User: The target is a glycosyltransferase subfamily 4-like N-terminal domain-containing protein from Cyanophyceae.

Target sequence: MSRKLLFISTPVGFLGSGDGGGVELTIYNLARTLNKQGYAVRVVAPEASQLHDIPLITIAGNAQISAQSQGREAPILMPENAVLANMWHYAQQVQNEYDLIVNFAYDWLPFYLTPFFATPVAHLVSMASVSLAMDHIIPGLPR

Starting antibody Fv, numbered sequentially along each chain: VH: EVQLQQSGAELVKPGASVKLSCTASGFDFIGYSMHWVKQRPEQGLEWIGRIQPLNGYTKYDPKFQGKATITADTSSNTAYLQLSSLTSEDTAVYYCARLGNENYWGQGTTLTVSS VL: DIVLTQSQKFMSTSVGDRVSVTCKASQNIKNIYAWYQQKPGQSPKALIYSTSYRYSGVPDRFTGSGSGTDFTLTISNVQSEDLAEYFCQQYNSGFVTFGGGTKLEIK

A model of the two together, with the target as the first chain:
């Protein structure tokens, strides 16, 4: 049985820029691994993003500074025409085509939007979260 | 199968306007920017601009500001390029394209501006 | 903005040869976004993305390389059907630019 997963990338830079740091590599490696295991992973990312052998949807909008690089007290600044908001708008429009939506952005918006999605949303904002995502992604498979 | 089908050749007079179309099939139209590219005879490729159909957001090369208007109709999966105040400099083949990890181009539309 | 310069407008070669098409960026970039082939009377066809990765269906004889400001499309074992114009492309902050093109002639 093939599961359809939609990965929503970091709004920092674009995939291939290096500006997203380790998150870019995590997205690529997890998507590639799951696709090789028979899942259907697609990635949503800012314009100019490129991924080798991974289906990619690119969304226009202004990038932002990662909330992870700021202190807990620092305000999260959302630019006009924010790419994060636009990527999650796309996700909302297409959610019925997917079994799971996976968030890779360290930002408040995906968390606040989660209750409004019919399709389950998993949040992978640290390396520890990768294990939890695997448990959510394959709930119907014998272990 | 992804296809970008462009409208037919146009012959127009200087000073007129024209609207070229590009109809997409085989992919989720709202999820990808649609680009327009100009190619004059014996010349290279000039990027005009693009639209994101999801939100109508456009971006243009400064050379085409005021000349070109890009729109999209999500109900018909069609992007449009409108060119105004036509001159002989606008005589070219115009392509629509989906650029990215997967790269697709329309067949091109020849525009001839002649008095 | 990033300007892409293809210094050679015309190149001539023979079947079986190895030829390199160069593209120079006006500033350092991590990758050249794409290389295109345009045969006479046809739409551009993408060959290479992200400096060195071939699009599906592109023959092995097309390879891409480079870093910083200097990028190269190499065609080994040139075939008669490689008669075309070749363009490099960058995509940055929603802006797209193309190199001026290099016409490859086959003797």
């Amino acid at each position: 049985m093939s599961r359809k997963l939609l990965f929503i990338s970091t709004p920092v830079g674009f995939l291939g820029s290096g500006d997203g740091g380790g998150v870019e590599l995590t997205i690529y490696n997890l998507a590639r691994t799951l696709n090789k295991q028979g899942y259907a992973v697609r990635v949503v990312a800012p314009e100019a993003s490129q991924l080798h052998d991974i289906p990619l949807i690119t969304i226009a909008g202004n990038a932002q500074i990662s909330a992870q690089s700021q202190g807990r007290e620092a305000p999260i600044l959302m630019p006009e025409n924010a790419v994060l908001a636009n990527m999650w708008h796309y996700a909302q429009q297409v959610q019925n085509e997917y079994d799971l939506i996976v968030n890779f952005a360290y930002d408040w918006l995906p968390f606040y939007l989660t209750p409004f999605f019919a399709t389950p949303v998993a949040h992978l904002v640290s390396m520890a979260s990768v294990s939890l995502a695997m448990d959510h992604i394959i709930p119907g498979l014998p272990r | 199968e992804v296809q970008l089908q462009q409208s037919g050749a146009e012959l127009v007079k200087p000073g007129a306007s024209v609207k070229l179309s590009c109809t997409a099939s085989g992919f989720d139209f709202i999820g990808y920017s649609m680009h327009w590219v100009k190619q004059r005879p014996e010349q290279g490729l000039e990027w005009i601009g693009r639209i994101q159909p999801l939100n109508g957001y456009t971006k243009y090369d400064p050379k085409f500001q005021g000349k070109a208007t890009i729109t999209a109709d999500t109900s018909s999966n069609t992007a449009y390029l409108q060119l105004s105040s036509l001159t002989s400099e606008d005589t070219a083949v115009y392509y629509c394209a989906r650029l990215g990890n997967e790269n697709y181009w329309g067949q091109g539309t020849t525009l001839t501006v002649s008095s | 903005d990033i300007v892409l310069t293809q210094s050679q407008k015309f190149m001539s070669t023979s079947v079986g040869d190895r030829v390199s098409v160069t593209c120079k960026a006006s500033q350092n970039i991590k990758n050249i976004y794409a290389w295109y082939q345009q045969k006479p009377g046809q739409s551009p066809k993408a060959l290479i993305y992200s400096t060195s990765y071939r699009y599906s269906g592109v023959p092995d004889r097309f390879t891409g390389s480079g870093s910083g400001t200097d990028f190269t499309l190499t065609i080994s074992n040139v075939q008669s059907e490689d008669l075309a114009e070749y363009f490099c492309q960058q995509y940055n902050s929603g802006f797209v630019t193309f190199g001026g093109g290099t016409k490859l002639e086959i003797k």

Reply: All structures and binding effects here are computed, not measured.

User: The first step is VH N101Y + VL Y53L. VH Asn101 touches target Gln50, Leu51 and Leu56 and hydrogen-bonds to the Leu51 and Ile54 backbone; VL Tyr53 rests against target His52. Is the binder predicted to attach better?

Reply: No, far less well. No reliable pose emerges. Tyrosine may be too bulky at VH 101, but either mutation could be responsible.

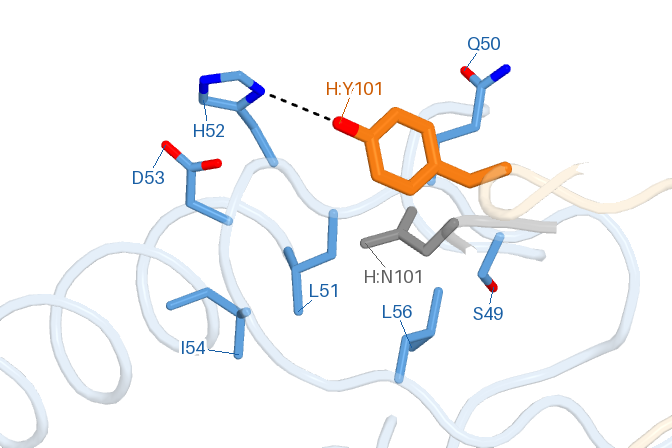
VH N101Y near target Gln50, Leu51 and Leu56, with the old side chain gray, the new one orange and target residues blue. These views use one predicted model apiece and draw its polar contacts as dashes; a bond that most other predictions lack is treated as absent in the text.

User: Is predicted binding better with VH N101T alone, replacing that same backbone-binding asparagine?

Reply: It is far worse, with no dependable pose. In this setting, the shorter threonine may be unable to replace the amide's hydrogen bonds.

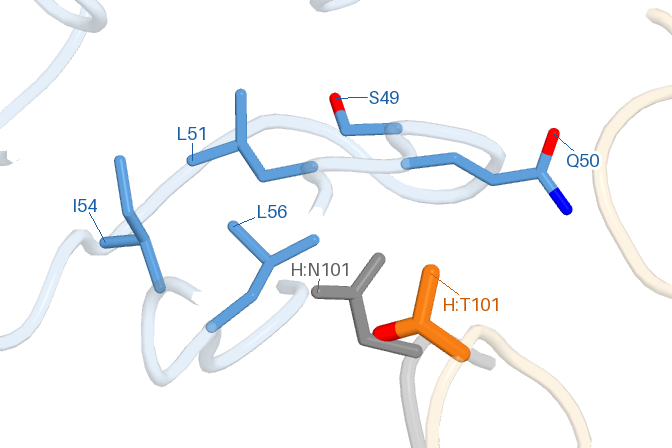
VH N101T beside target Leu51, Ile54 and Leu56.

User: VL Tyr33, in CDR-L1, lies against target Ala48 and Gln50, its backbone hydrogen-bonding to the latter. Does VL Y33L leave predicted binding unchanged?

Reply: No, it goes down. The leucine finds no lasting contact. VL Ile32 and Ser50 pick up target Phe14 and Gln50, respectively, but VH Asn101 loses target Ile54 and Leu56. The aromatic ring probably helps seat the antibody.

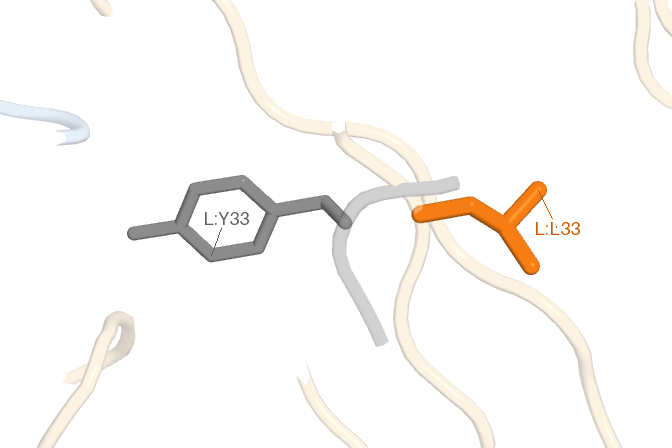
VL Y33L, with the old binder overlaid on the new pose and no target residue close enough to draw.

User: VH Gly31 grazes target Ile57, Thr58, Ile59 and Tyr90, while framework VL Tyr49 touches and hydrogen-bonds to target His52. Does VH G31Q + VL Y49V improve modelled attachment?

Reply: No, it weakens it. The pose is too uncertain to read. Crowding at the glycine site and loss of the tyrosine's hydrogen bond are both plausible causes.

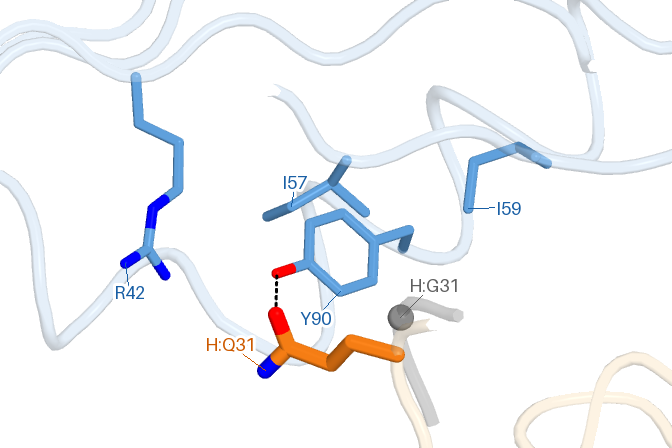
VH G31Q near target Ile57, Ile59 and Tyr90.

User: VH Tyr32, in CDR-H1, leans on target Ile57, and VH Asn101 holds the target backbone at Leu51 and Ile54. Is predicted binding better after VH Y32H + N101T, or not?

Reply: Better, yes, and this becomes the working design. VH His32 still meets target Ile57, while VH Thr101 keeps only the bond to target Leu51. VH Asp28 gains packing against target Tyr90, and VH Arg50 loses its packing against target Glu47. Since N101T alone does badly, the histidine appears to make the difference. Its smaller ring may let the loops settle differently, though the contacts don't establish that.

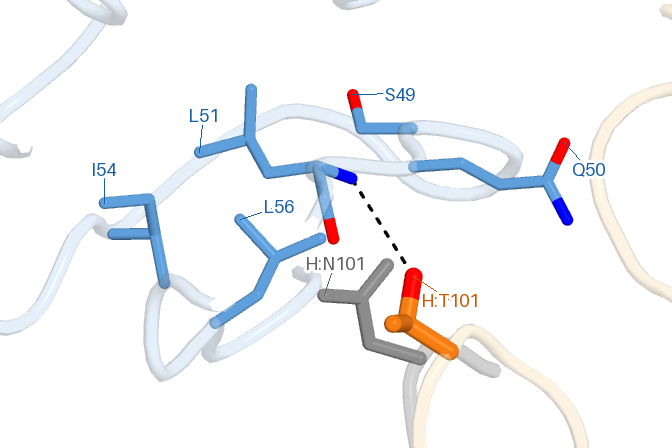
VH N101T with target Gln50, Leu51 and Ile54.

User: VL Ser50, in CDR-L2, only brushes target Gln50. Does VL S50E leave computed binding unchanged?

Reply: Yes, essentially, so serine stays. The glutamate and VH Thr101 both settle against target Gln50, and VH Arg50 regains its packing, but the threonine's bond to target Leu51 disappears. Gains and losses may cancel.

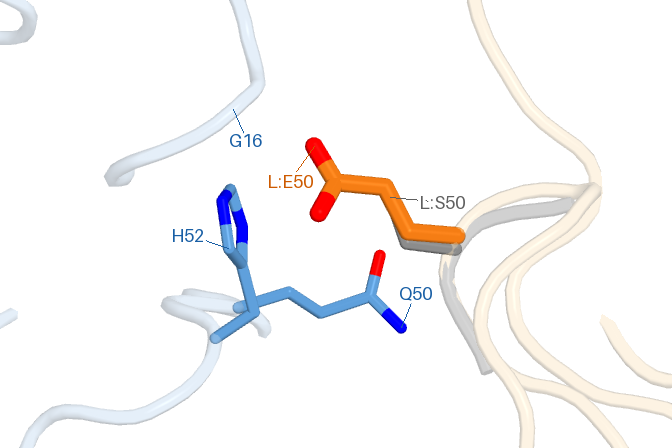
VL S50E near target Gly16, Gln50 and His52.

User: VH Leu54 nestles among target Ile59, His89 and Tyr90. VL Tyr91 touches target Glu47 and Ala48, hydrogen-bonding to the glutamate. Is the binder expected to attach better with VH L54N + VL Y91T?

Reply: No, less well. The asparagine keeps target Tyr90 and bonds to Gln93, while the threonine retains only target Ala48. VH Asn55 also loses a bond to target Asn86. New polar contacts apparently cannot repay the lost packing and bonds, though the two mutations' effects are inseparable.

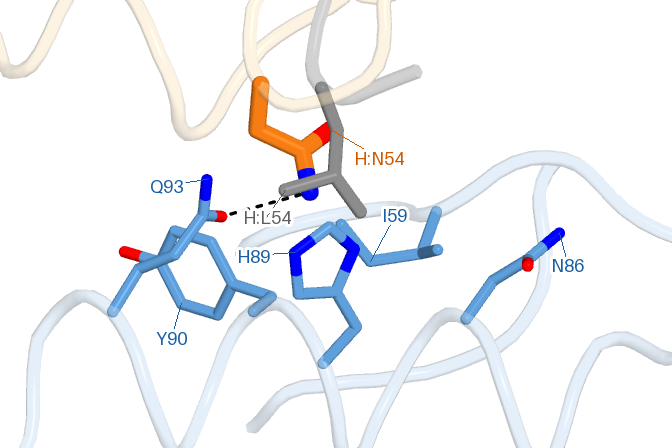
VH L54N among target Ile59, His89, Tyr90 and Gln93.

User: VH Tyr57, in CDR-H2, rests on target Asn81. Is predicted binding better after VH Y57D?

Reply: Better, yes, and the mutation joins the working design. The aspartate hydrogen-bonds to target Asn81, although VH His32 loses touch with target Ile57. A carboxylate accepting a hydrogen bond probably suits this loop's amide better than a ring lying against it.

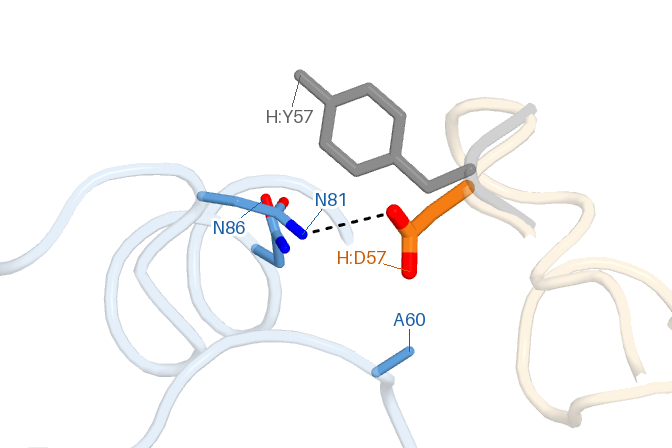
VH Y57D with target Ala60, Asn81 and Asn86.

User: VL Ser93, in CDR-L3, scarcely reaches target Glu47. Does VL S93L leave modelled binding unchanged?

Reply: Yes, about unchanged, and it is not kept. The leucine makes no consistent target contact, so its extra hydrophobic surface probably goes unused.

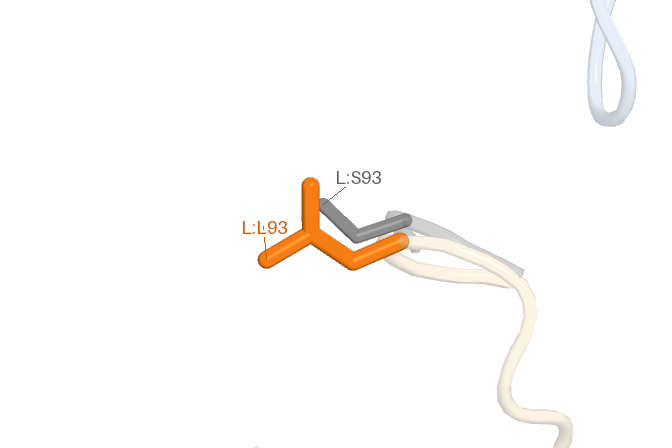
VL S93L, with no target residue near enough to show.

User: VL Tyr49 now lies against target Gln50 and hydrogen-bonds to His52. Does VL Y49W improve predicted attachment?

Reply: No, it is far poorer. Tryptophan touches both residues but lacks that hydrogen bond, and VH Thr101 loses its bond to target Leu51. New contacts, including a salt bridge from VL Lys30 to target Asp19, don't compensate. The larger ring, with no hydroxyl, likely disturbs the fit along this loop.

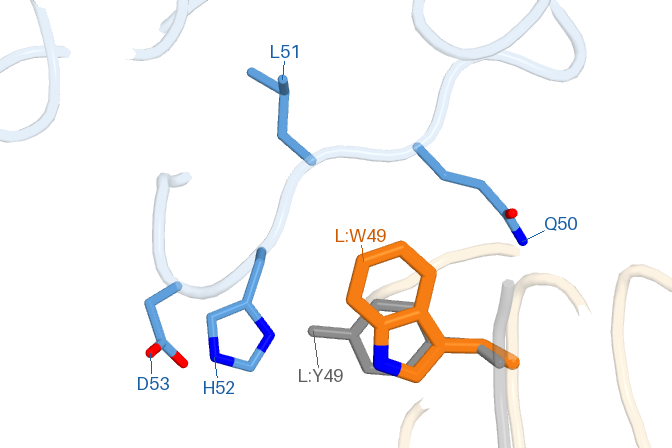
VL Y49W beside target Gln50, Leu51 and His52.

User: VH Thr101, in CDR-H3, bonds to the target's Leu51 backbone. Is computed binding better after the reversion VH T101N, or not?

Reply: Not better; about the same, so threonine stays. Asparagine recovers the target's Ile54 backbone and lies against Leu51 and Leu56, and VH His32 regains target Ile57. VH Gln52 shifts its bond from the target's Thr58 backbone to Ala60. With VH His32 and Asp57 present, either small polar residue seems adequate, and extra contacts bring no clear gain.

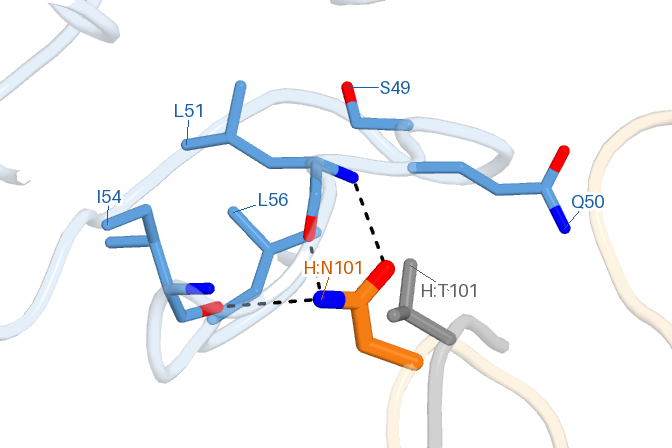
VH T101N near target Leu51, Ile54 and Leu56.

User: VH Gly31 pairs backbone to backbone with target Thr58, while VH His32 skims target Leu56, Ile57 and Thr58. Does VH G31N + H32Q leave predicted binding unchanged?

Reply: No, it falls. The glutamine bonds to target Thr58, but the asparagine's backbone pairs with target Ala60 instead. VH Asp28 loses its bond to target Tyr90, and VH Ile30 its packing there. CDR-H1 seems to slide along the strand at the expense of its hold on the helix, and either mutation could cause that.

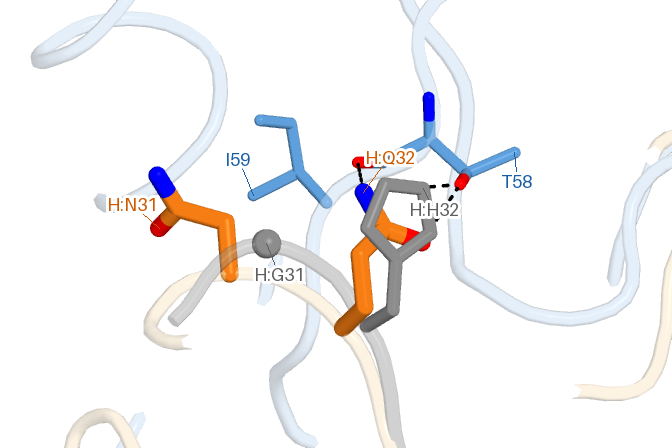
VH G31N + H32Q beside target Thr58 and Ile59, with the old binder overlaid on the new pose.

User: VL Tyr33 still covers target Ala48 and Gln50. Is the binder predicted to attach better with VL Y33K?

Reply: No, less well. Lysine bonds to the target's Ala48 backbone but gives up the packing and the Gln50 bond. As with leucine, the likely problem is the missing flat ring.

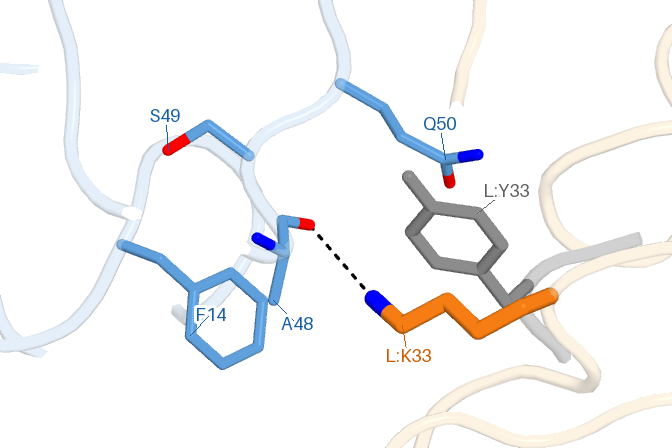
VL Y33K near target Phe14, Ala48 and Gln50.

User: VH Thr101 holds the target's Leu51 backbone, and VL Ser50 just reaches target Gln50. Is modelled binding better after VH T101R + VL S50G?

Reply: No, it's worse. Arginine keeps that bond and touches target Leu56, and the glycine backbone bonds to target Gln50. However, VH Gly31 and Gln52 both release the target's Thr58 backbone, the latter switching to Ala60. Losing the strand pairing may explain the drop, but neither mutation is isolated.

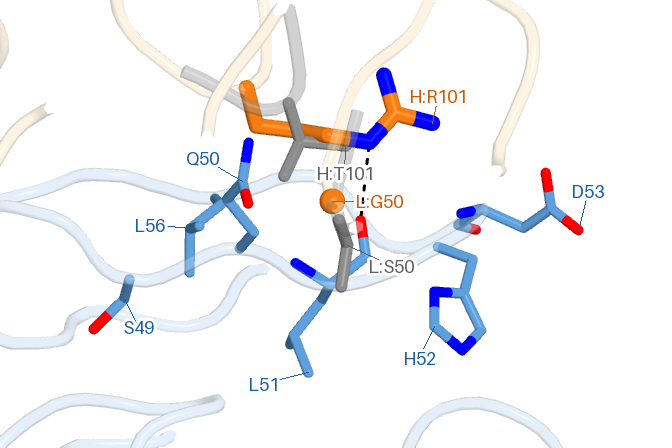
VH T101R + VL S50G with target Gln50, Leu51 and Leu56.

User: Which design comes out best, and what does this target want?

Reply: The design carrying VH Y32H + Y57D + N101T, which has a confidently modelled interface and is predicted to bind far better than the start.

Its sequence: VH: EVQLQQSGAELVKPGASVKLSCTASGFDFIGHSMHWVKQRPEQGLEWIGRIQPLNGDTKYDPKFQGKATITADTSSNTAYLQLSSLTSEDTAVYYCARLGTENYWGQGTTLTVSS VL: DIVLTQSQKFMSTSVGDRVSVTCKASQNIKNIYAWYQQKPGQSPKALIYSTSYRYSGVPDRFTGSGSGTDFTLTISNVQSEDLAEYFCQQYNSGFVTFGGGTKLEIK

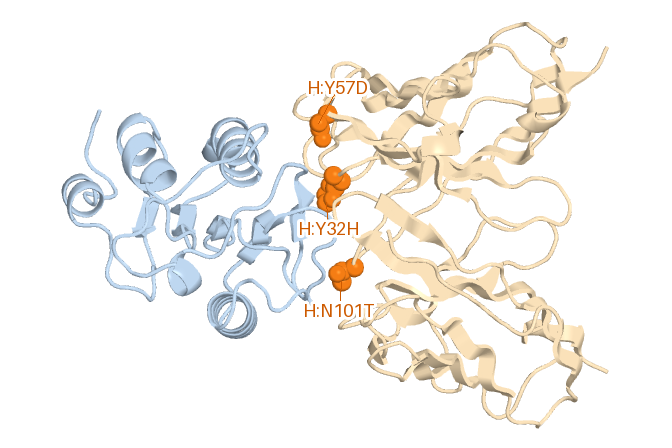
The final complex, with the target pale blue, the binder pale orange and the mutated side chains as orange spheres.

The predictions favor tyrosines at VL 33, 49, 53 and 91 around the target loop from Glu47 to His52, with VH Arg50 forming a salt bridge to target Glu47. The evidence is clearest for VL 33 and 49, each changed alone.

Along the target's strand and helix, they favor keeping VH Gly31 paired with target Thr58, and VH Asp28 and the hydrophobic Ile30 and Leu54 against target Tyr90, though no step isolates these. They prefer histidine to tyrosine at VH 32, at least alongside VH Thr101, and aspartate at VH 57, facing target Asn81. VH 101 suits a small polar side chain that reaches the target's Leu51 backbone.

They argue against pairing VH Thr101 with VH Tyr32, enlarging VL 49 or removing the ring at VL 33, and more tentatively against bulk at VH 31 or 101.